# A nanobody at the proline loop of an HTH domain

A proline, following two glycines in a loop between helices, is the most distinctive residue of this site on an HTH cro/C1-type domain-containing protein from Actinomycetes. All structures and binding effects here are computed, so however plausible they look, none has been measured.

Target: MPRRERPLDPGDSDLLRFATDLRRLREKAGGPSYRAMATRAHYSAASLSEAAGGRRLPTRSLTLAYVRVCGGNLAEWEQRWRRLVSGACPVRRPCC

Starting nanobody: EVQLVESGGGLVQAGGSLRLSCVASGIIFSTWGLAWYRQPPGNERDWVATISRTRKLYADSVKGRFTVSRDNAKNTLYLQMNSLEPEDTATYYCWDVGNQIWGQGTLVTVSS

Backbone model:
């Protein structure tokens, strides 16, 4: 059997929505291939594809590079990214 | 000197129509995607419409009222705007995805 999409944790829906919205932003940009984006974003095509994969929150820099190349609103997407970091990573709490 | 130049903006009454043009100078429009964005006064730049080789896409707020098109022979991108509303007031920018170049913008003001 080919490998199926792994089950999502309860918190993964926010990451999936973030990734879906990144993919929609790419469609709004005319659907450039990740290889076409890579030169302008200064990230590999694999990194850009992974950013929109929904499995892991991409870094701030990778997110903004993806958004910039697709003509998206950087301030809006930085705020969205910051909300996900705050919800996804309680490690910043002292008791951790 | 490579640039995109928008034109056709101006003052128009609600319900009216305008056609915006974007002409590439010093470069040929990419065959990838060409897009219109707008920035309302005091607000962020919002996507309006995209034309690619195979598709036209529109923001929900402009569907049925705006039509994007291109004329490759004239190296020109168009935005036909009908049934204009005051909420359509913005500076409109064209953007060439493949060449990663923004235009300077053309102001559209829609009055009641």
């Amino acid at each position: 059997m080919p490998r199926r999409e792994r089950p999502l944790d309860p918190g993964d829906s926010d990451l999936l929505r973030f990734a879906t919205d990144l993919r929609r932003l790419r469609e709004k940009a005319g659907g450039p291939s990740y290889r076409a984006m890579a030169t302008r974003a200064h990230y590999s095509a694999a990194s850009l594809s992974e950013a929109a994969g929904g499995r892991r929150l991409p870094t701030r820099s990778l997110t903004l590079a993806y958004v910039r190349v697709c003509g998206g609103n950087l301030a809006e997407w930085e705020q969205r990214w910051r909300r996900l970091v705050s919800g996804a990573c309680p490690v910043r709490r002292p008791c951790c | 000197e490579v640039q995109l130049v928008e034109s056709g903006g101006g003052l128009v009454q609600a319900g009216g129509s305008l056609r915006l043009s974007c002409v590439a100078s010093g470069i040929i429009f990419s065959t990838w995607g060409l897009a219109w964005y707008r920035q309302p006064p005091g607000n962020e730049r919002d996507w309006v419409a995209t034309i690619s080789r195979t598709r036209k896409l529109y923001a929900d707020s402009v569907k049925g009222r705006f039509t994007v098109s291109r004329d490759n022979a004239k190296n020109t991108l168009y935005l036909q705007m009908n049934s204009l509303e005051p909420e359509d007031t913005a500076t409109y920018y064209c953007w060439d995805v493949g060449n990663q170049i923004w235009g300077q913008g053309t102001l559209v003001t829609v009055s009641s």

Numbering runs sequentially along each chain. Substitutions and the residues they replace belong to the nanobody, and their contact partners belong to the target. Each step modifies the best design so far.

## The CDRs along the target's loop

Problem 1. Thr50 in CDR2 rests on target Lys28 and hydrogen-bonds to its backbone, while Gly33 grazes Ala29 and Gly30, and Asn99 grazes Arg40. What does Gly33→Ser/Thr50→Ser/Asn99→Lys do?

Solution. The variant ranks far lower and has no reliable pose. Possibly position 33 lacks room for a side chain, or lysine is repelled by target Arg40.

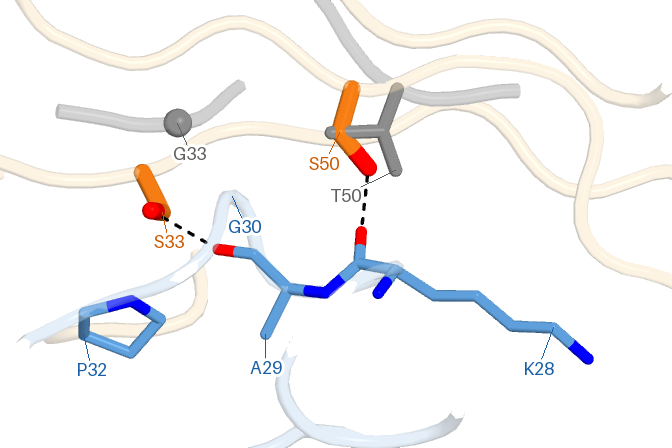
Thr50→Ser and Gly33→Ser near target Lys28, Ala29 and Gly30, with old side chains gray, new ones orange and target residues blue. The close-ups each come from a single predicted structure, whose polar contacts are dashed; the text follows the consensus of the predictions, so the two can differ.

Problem 2. Trp32 in CDR1 lies against target Pro32 and Ala36, and the backbone of Gly98 in CDR3 hydrogen-bonds to Arg40. How does Trp32→His/Gly98→Lys fare?

Solution. It is predicted to be deleterious, and its placement is uncertain. Histidine offers less nonpolar surface, and lysine brings positive charge toward an arginine, so either could be responsible.

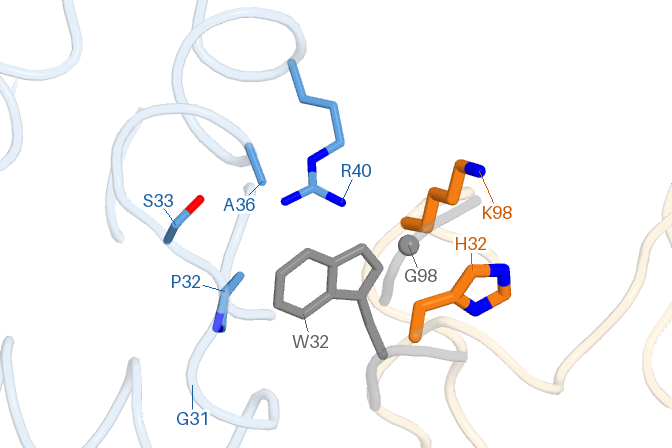
Trp32→His and Gly98→Lys beside target Pro32, Ala36 and Arg40.

Problem 3. Neighbouring Thr31 has no steady partner. With Trp32 and Gly98 placed as before, what follows from Thr31→Asp/Trp32→Phe/Gly98→Ala?

Solution. The modelled interaction gets stronger, and all three substitutions are kept. Asp31 meets target Pro32, Ala98 retains the backbone bond, and Phe32 reaches Met37 and Arg40 as well as Pro32 and Ala36. The smaller ring may fit this largely nonpolar patch better, though credit cannot be divided. Nanobody Ser52 also gains a bond to the Gly30 backbone, and Gln100 switches its bond from the backbone of Val69 to that of Arg68.

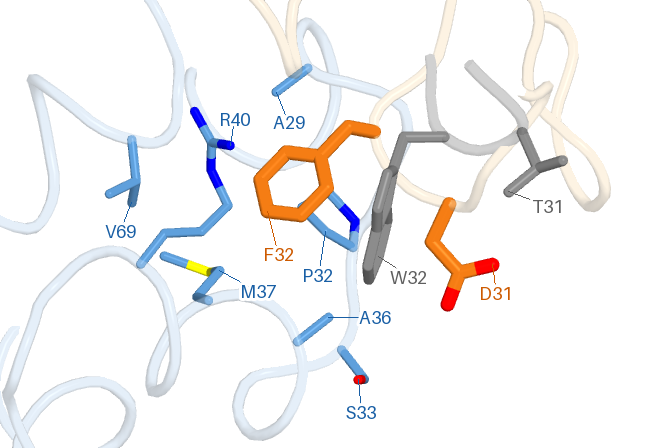
Trp32→Phe and Thr31→Asp at target Pro32, Ala36, Met37 and Arg40.

Problem 4. Asp31 sits on target Pro32, Gly33 skims Ala29 and Gly30, and Arg55 skims Glu27, Gly30 and Gly31. Where does Asp31→Asn/Gly33→Val/Arg55→Lys rank?

Solution. Far lower. The pose shifts, Asn31 and Lys55 find no steady partners, and nanobody Phe32 loses Pro32, Ala36 and Met37. Valine gains no contact and may push CDR1 off the target.

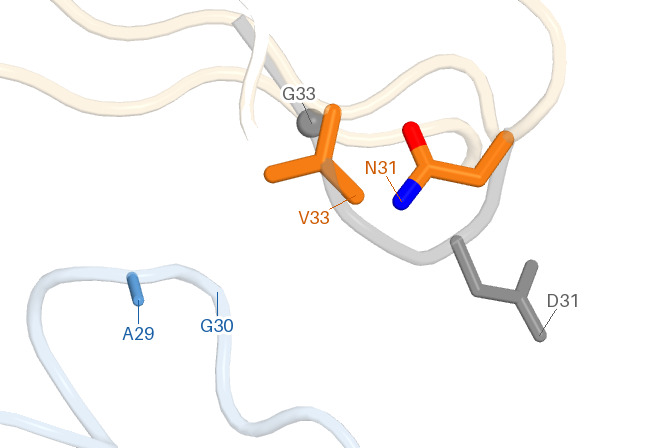
Asp31→Asn and Gly33→Val with target Ala29 and Gly30.

Problem 5. Asp31 and Phe32 cover target Pro32, and Ser52 bonds to the Gly30 backbone. What is the effect of Asp31→Asn/Phe32→Met/Ser52→Tyr?

Solution. It is predicted to destabilize the complex greatly. In a shifted pose, Tyr52 spreads over target Gly30 to Pro32 without serine's bond, Met32 only brushes its patch, and Asn31 disengages. Added bulk apparently cannot replace a close fit.

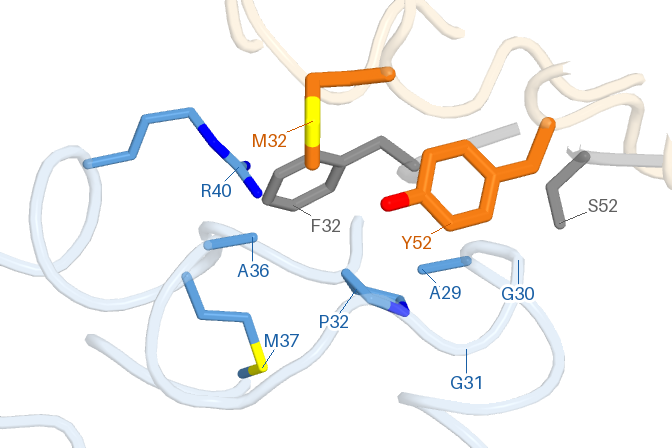
Phe32→Met and Ser52→Tyr around target Gly30, Pro32 and Arg40.

## CDR2 and its neighbours

Problem 6. Ser52 holds target Gly30, Arg55 lightly touches the loop, and Leu57 leans on Glu27. What comes of Ser52→Phe/Arg55→Met/Leu57→Tyr?

Solution. The design is much inferior by the score, with no dependable pose. Phenylalanine cannot make serine's side-chain bond and may crowd the loop.

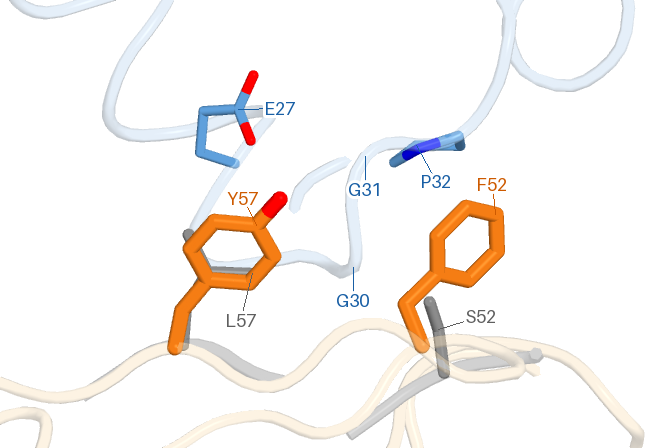
Leu57→Tyr and Ser52→Phe by target Glu27, Gly30 and Pro32.

Problem 7. Phe32 covers the target's Pro32 patch, Thr50 bonds to Lys28, and Leu57 contacts Glu27. How does Phe32→Met/Thr50→Trp/Leu57→Arg compare?

Solution. It ranks far lower and cannot be placed confidently. Tryptophan may be too large for position 50, and Met32 again removes the aromatic ring.

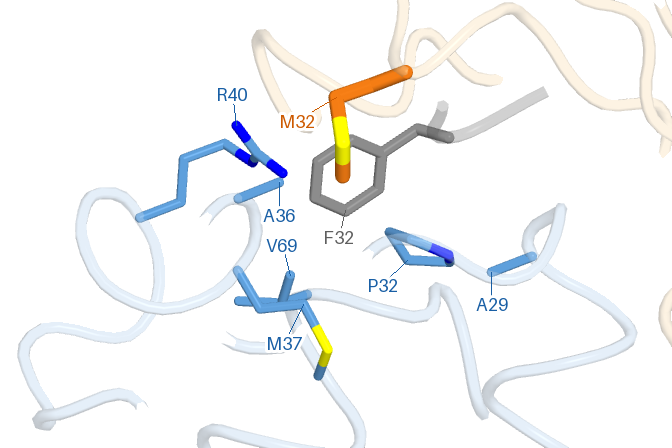
Phe32→Met among target Pro32, Ala36, Met37 and Arg40.

Problem 8. Gly33 skims target Ala29 and Gly30, while Ser52 bonds to Gly30. What happens with Gly33→Arg/Ser52→Lys?

Solution. The modelled interaction gets much weaker, leaving no trustworthy pose. Long, charged side chains probably find no room where the chains approach so closely.

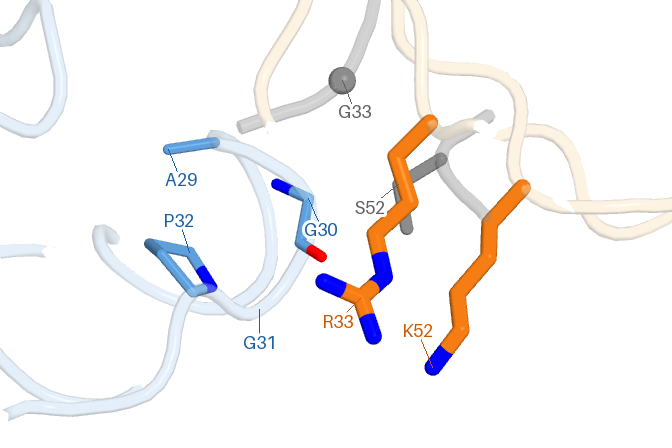
Gly33→Arg and Ser52→Lys facing target Ala29, Gly30 and Gly31.

Problem 9. Thr50 bonds to target Lys28, Ala98 to Arg40, and Gln100 to Arg68. What is predicted for Thr50→Ala/Ala98→Gln/Gln100→Asn?

Solution. A strongly deleterious effect, with the pose unresolved. Alanine offers Lys28 less surface and asparagine may fall short of Arg68, but no single cause is established.

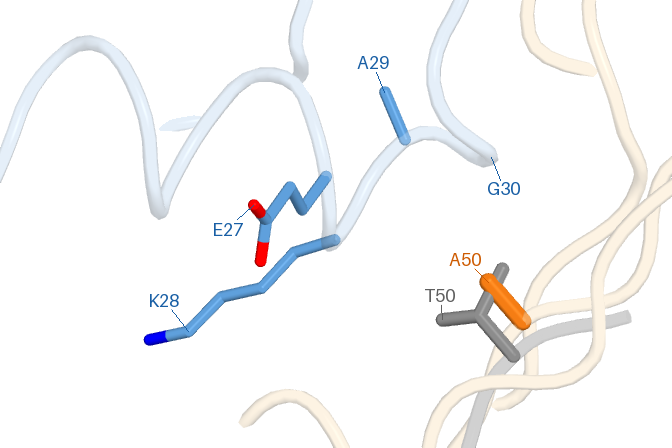
Thr50→Ala next to target Lys28 and Gly30.

Problem 10. Gly33 grazes target Ala29 and Gly30, and Leu57 rests on Glu27. How does Gly33→Leu/Leu57→Tyr perform?

Solution. It falls far down the ranking and lacks a credible pose. Serine, valine, arginine and leucine at 33 have now all accompanied large losses, which suggests crowding there.

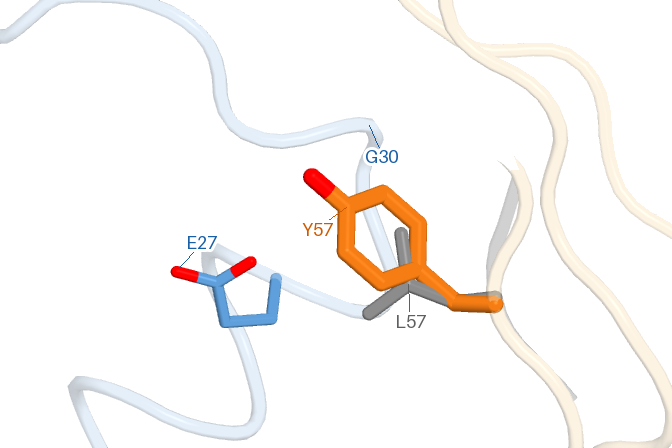
Leu57→Tyr beside target Glu27 and Gly30.

## The two flanks, at target Glu27 and Arg68

Problem 11. Leu57 contacts target Glu27, and Gln100 bonds to the Arg68 backbone. What does Leu57→Glu/Gln100→Arg do?

Solution. It is predicted to stabilize the complex, and both substitutions carry forward. Arg100 keeps the Arg68 bond, adds one to the Gly72 backbone and lies against Gly71. Its reach may outweigh the like-charge pairing of Glu57 with target Glu27.

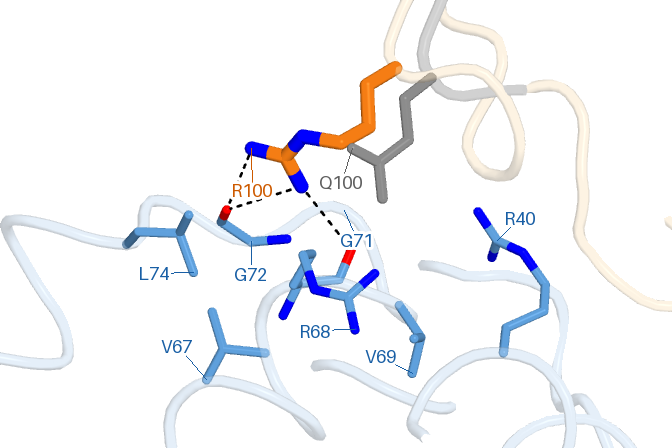
Gln100→Arg near target Arg68, Gly71 and Gly72.

Problem 12. Thr50 bonds to target Lys28, Glu57 sits near Glu27, and Arg100 bridges Arg68 and Gly72. How does Thr50→Val/Glu57→Tyr/Arg100→Gln rank?

Solution. Higher, so it becomes the best design so far. Val50 packs against target Lys28 and Gly30, Tyr57 covers Glu27 and Gly30, and Gln100 retains only the Arg68 bond. Nanobody Trp47 now bonds to the Lys28 backbone in threonine's stead. Broader packing and relief of repulsion plausibly explain the gain, and Tyr57 looks less guilty for steps 6 and 10.

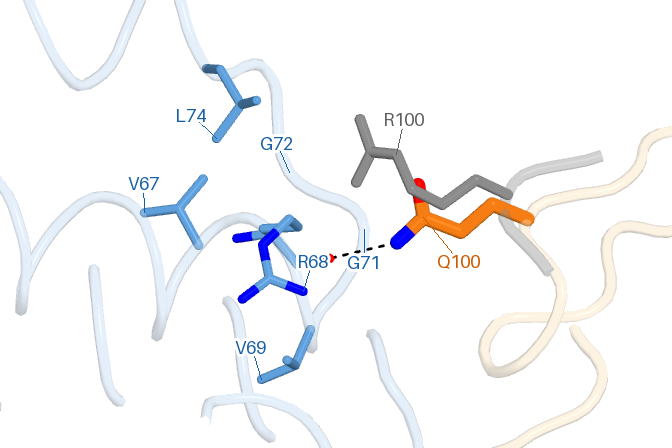
Arg100→Gln near target Arg68, Gly71 and Gly72.

## The rim and centre of the interface

Problem 13. Asp31 touches target Pro32, Thr54 has no steady partner, and Val97 nestles against Ala29 and Cys70. What follows from Asp31→Gln/Thr54→Gln/Val97→Ile?

Solution. The variant is inferior by the score. Gln31 adds contact with target Ala36 and bonds to Ser33, and Gln54 brushes the loop, but Ile97 loses Cys70. Gains at the rim may not repay a poorer central fit.

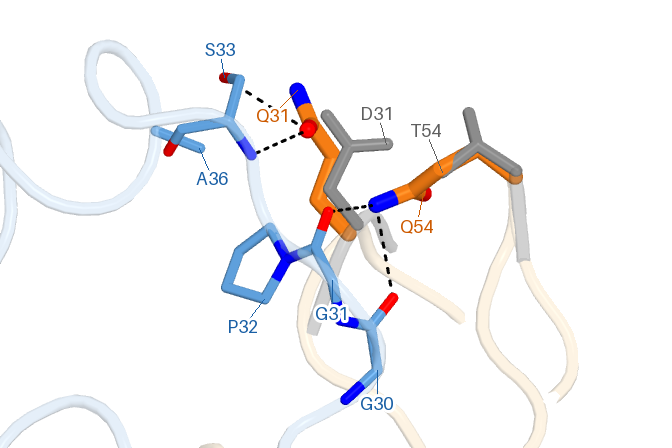
Asp31→Gln and Thr54→Gln along target Gly30 to Ser33 and Ala36.

Problem 14. Ser52 bonds to target Gly30, Arg55 grazes Gly30 and Gly31, and Gln100 bonds to Arg68. What about Ser52→Gly/Arg55→Leu/Gln100→Arg?

Solution. The modelled interaction weakens. Arg100 regains its step 11 contacts, while Gly52 and Leu55 only skim target Gly30. Losing serine's hydrogen bond is the likeliest cost.

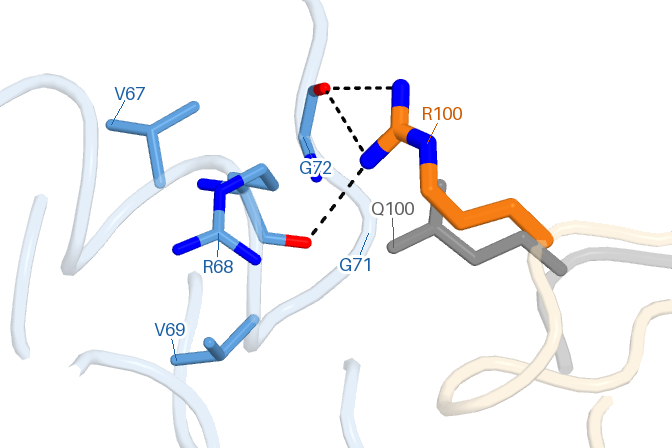
Gln100→Arg alongside target Arg68, Gly71 and Gly72.

Problem 15. Phe32 covers the target's Pro32 patch, Val50 meets Lys28 and Gly30, and Val97 meets Ala29 and Cys70. How does Phe32→Tyr/Val50→Ala/Val97→Thr fare?

Solution. It is predicted to be highly deleterious. Tyr32 adds a bond to the target's Val69 backbone and Thr97 keeps valine's partners, but Ala50 makes only slight contact. The bonds from nanobody Gly33 to Ala29 and Ser52 to Gly30 disappear, suggesting that the loop is no longer seated snugly.

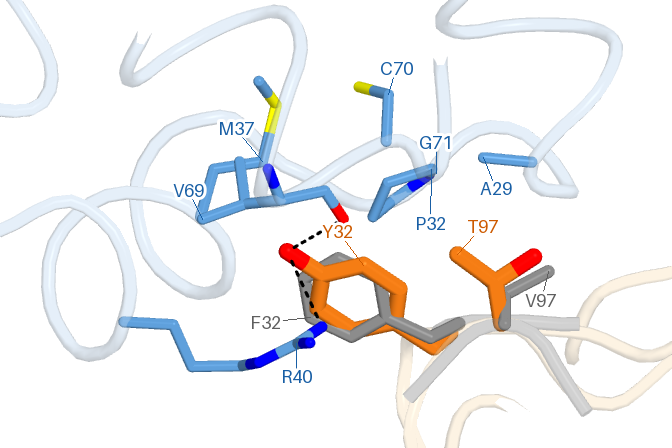
Phe32→Tyr and Val97→Thr among target Ala29, Pro32, Val69 and Cys70.

Problem 16. Ser52, Arg55 and Tyr57 all border target Gly30, with Tyr57 also on Glu27. What results from Ser52→Leu/Arg55→Ser/Tyr57→His?

Solution. The design ranks far lower, and its pose is unreliable. Bulk at 52 is again a suspect, although histidine may also cover less than tyrosine.

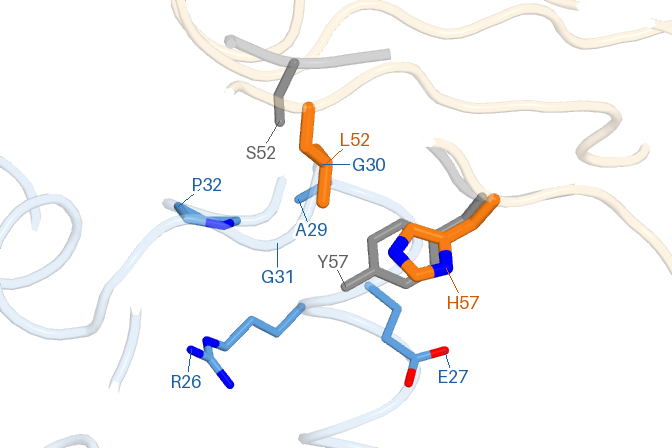
Tyr57→His and Ser52→Leu by target Glu27 and Gly30.

Problem 17. Gly33 bonds backbone to backbone with target Ala29, Val50 contacts Lys28 and Gly30, and Asn99 has no steady partner. What does Gly33→Ser/Val50→Asp/Asn99→Pro do?

Solution. A large destabilization is predicted, with no convincing pose. Aspartate may be buried unfavorably despite the nearby lysine, serine may crowd the loop, and proline could distort CDR3.

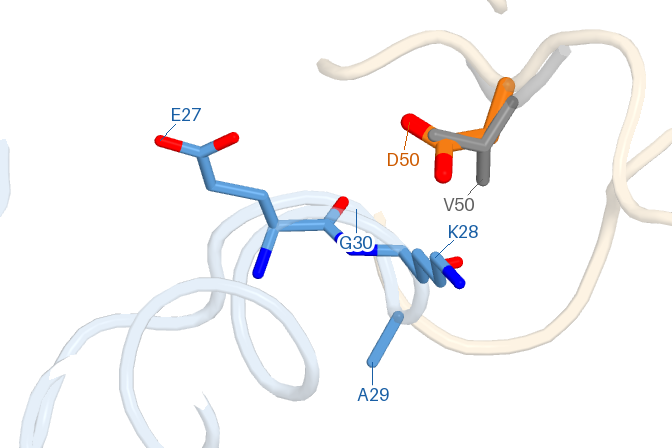
Val50→Asp against target Glu27, Lys28 and Gly30.

Problem 18. Arg55 skims the target's loop, Val97 contacts Ala29 and Cys70, and Gln100 bonds to Arg68. How does Arg55→Ile/Val97→Leu/Gln100→Phe compare?

Solution. It is far inferior by the score. Ile55 settles on target Gly30 as nanobody Tyr57 leaves it, Leu97 keeps valine's partners, and Phe100 trades the Arg68 bond for contact with Arg40. Position 100 seems to need a hydrogen-bond donor.

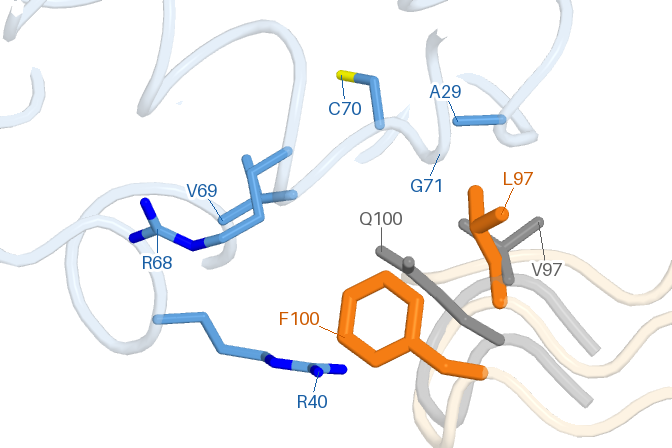
Val97→Leu and Gln100→Phe near target Ala29, Arg40, Arg68 and Cys70.

Problem 19. Asp31 rests on target Pro32, and Trp95 now just grazes Gly71. What is the effect of Asp31→Ser/Trp95→Val?

Solution. The variant ranks lower. Ser31 makes only glancing contacts and Val95 no steady ones. Nanobody Asn99 gains a bond to Arg40, but Gln100 loses its bond to Arg68. Tryptophan may help shape CDR3, though the contacts do not settle this.

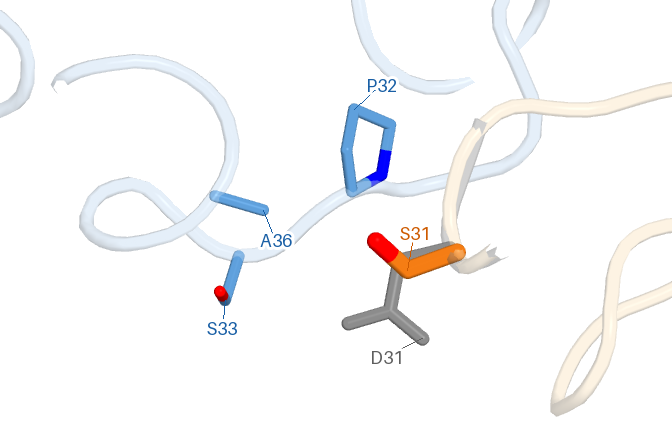
Asp31→Ser beside target Pro32, Ser33 and Ala36.

## The whole interface

The step 12 design is the best overall. It carries Thr31→Asp/Trp32→Phe/Thr50→Val/Leu57→Tyr/Gly98→Ala, ranks far higher than the start and has a confidently predicted interface.

Final nanobody: EVQLVESGGGLVQAGGSLRLSCVASGIIFSDFGLAWYRQPPGNERDWVAVISRTRKYYADSVKGRFTVSRDNAKNTLYLQMNSLEPEDTATYYCWDVANQIWGQGTLVTVSS

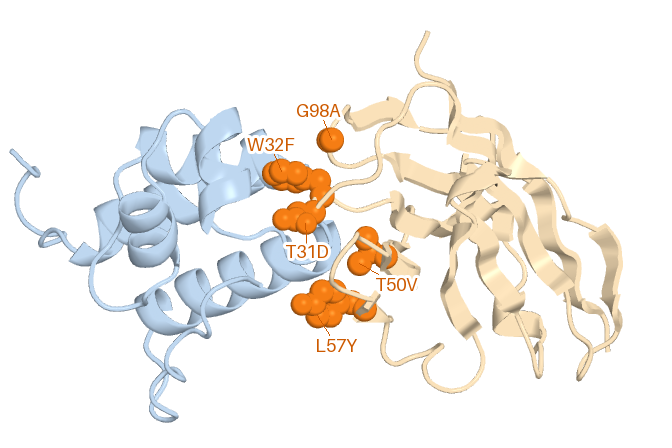
The final complex, with the target pale blue, the nanobody pale orange and side chains that differ from the start as orange spheres.

The predictions favor a binder that hugs the backbone of target Lys28, Ala29 and Gly30, through hydrogen bonds from nanobody Trp47, Gly33 and Ser52 respectively. Around these, they favor Phe32 on the target's Pro32, Ala36, Met37 and Arg40, Asp31 on Pro32, compact Val50 on Lys28, and Tyr57 across Glu27 and Gly30. In CDR3 they favor Val97 against Ala29 and Cys70, a small residue at 98 whose backbone meets Arg40, and a long donor, glutamine or arginine, at 100 for the Arg68 backbone.

They argue against any side chain at nanobody position 33, bulk at 52, a tiny, huge or charged residue at 50, and extra contacts that cost the bonds to the target's backbone. Because every step combines substitutions, these preferences remain inferences.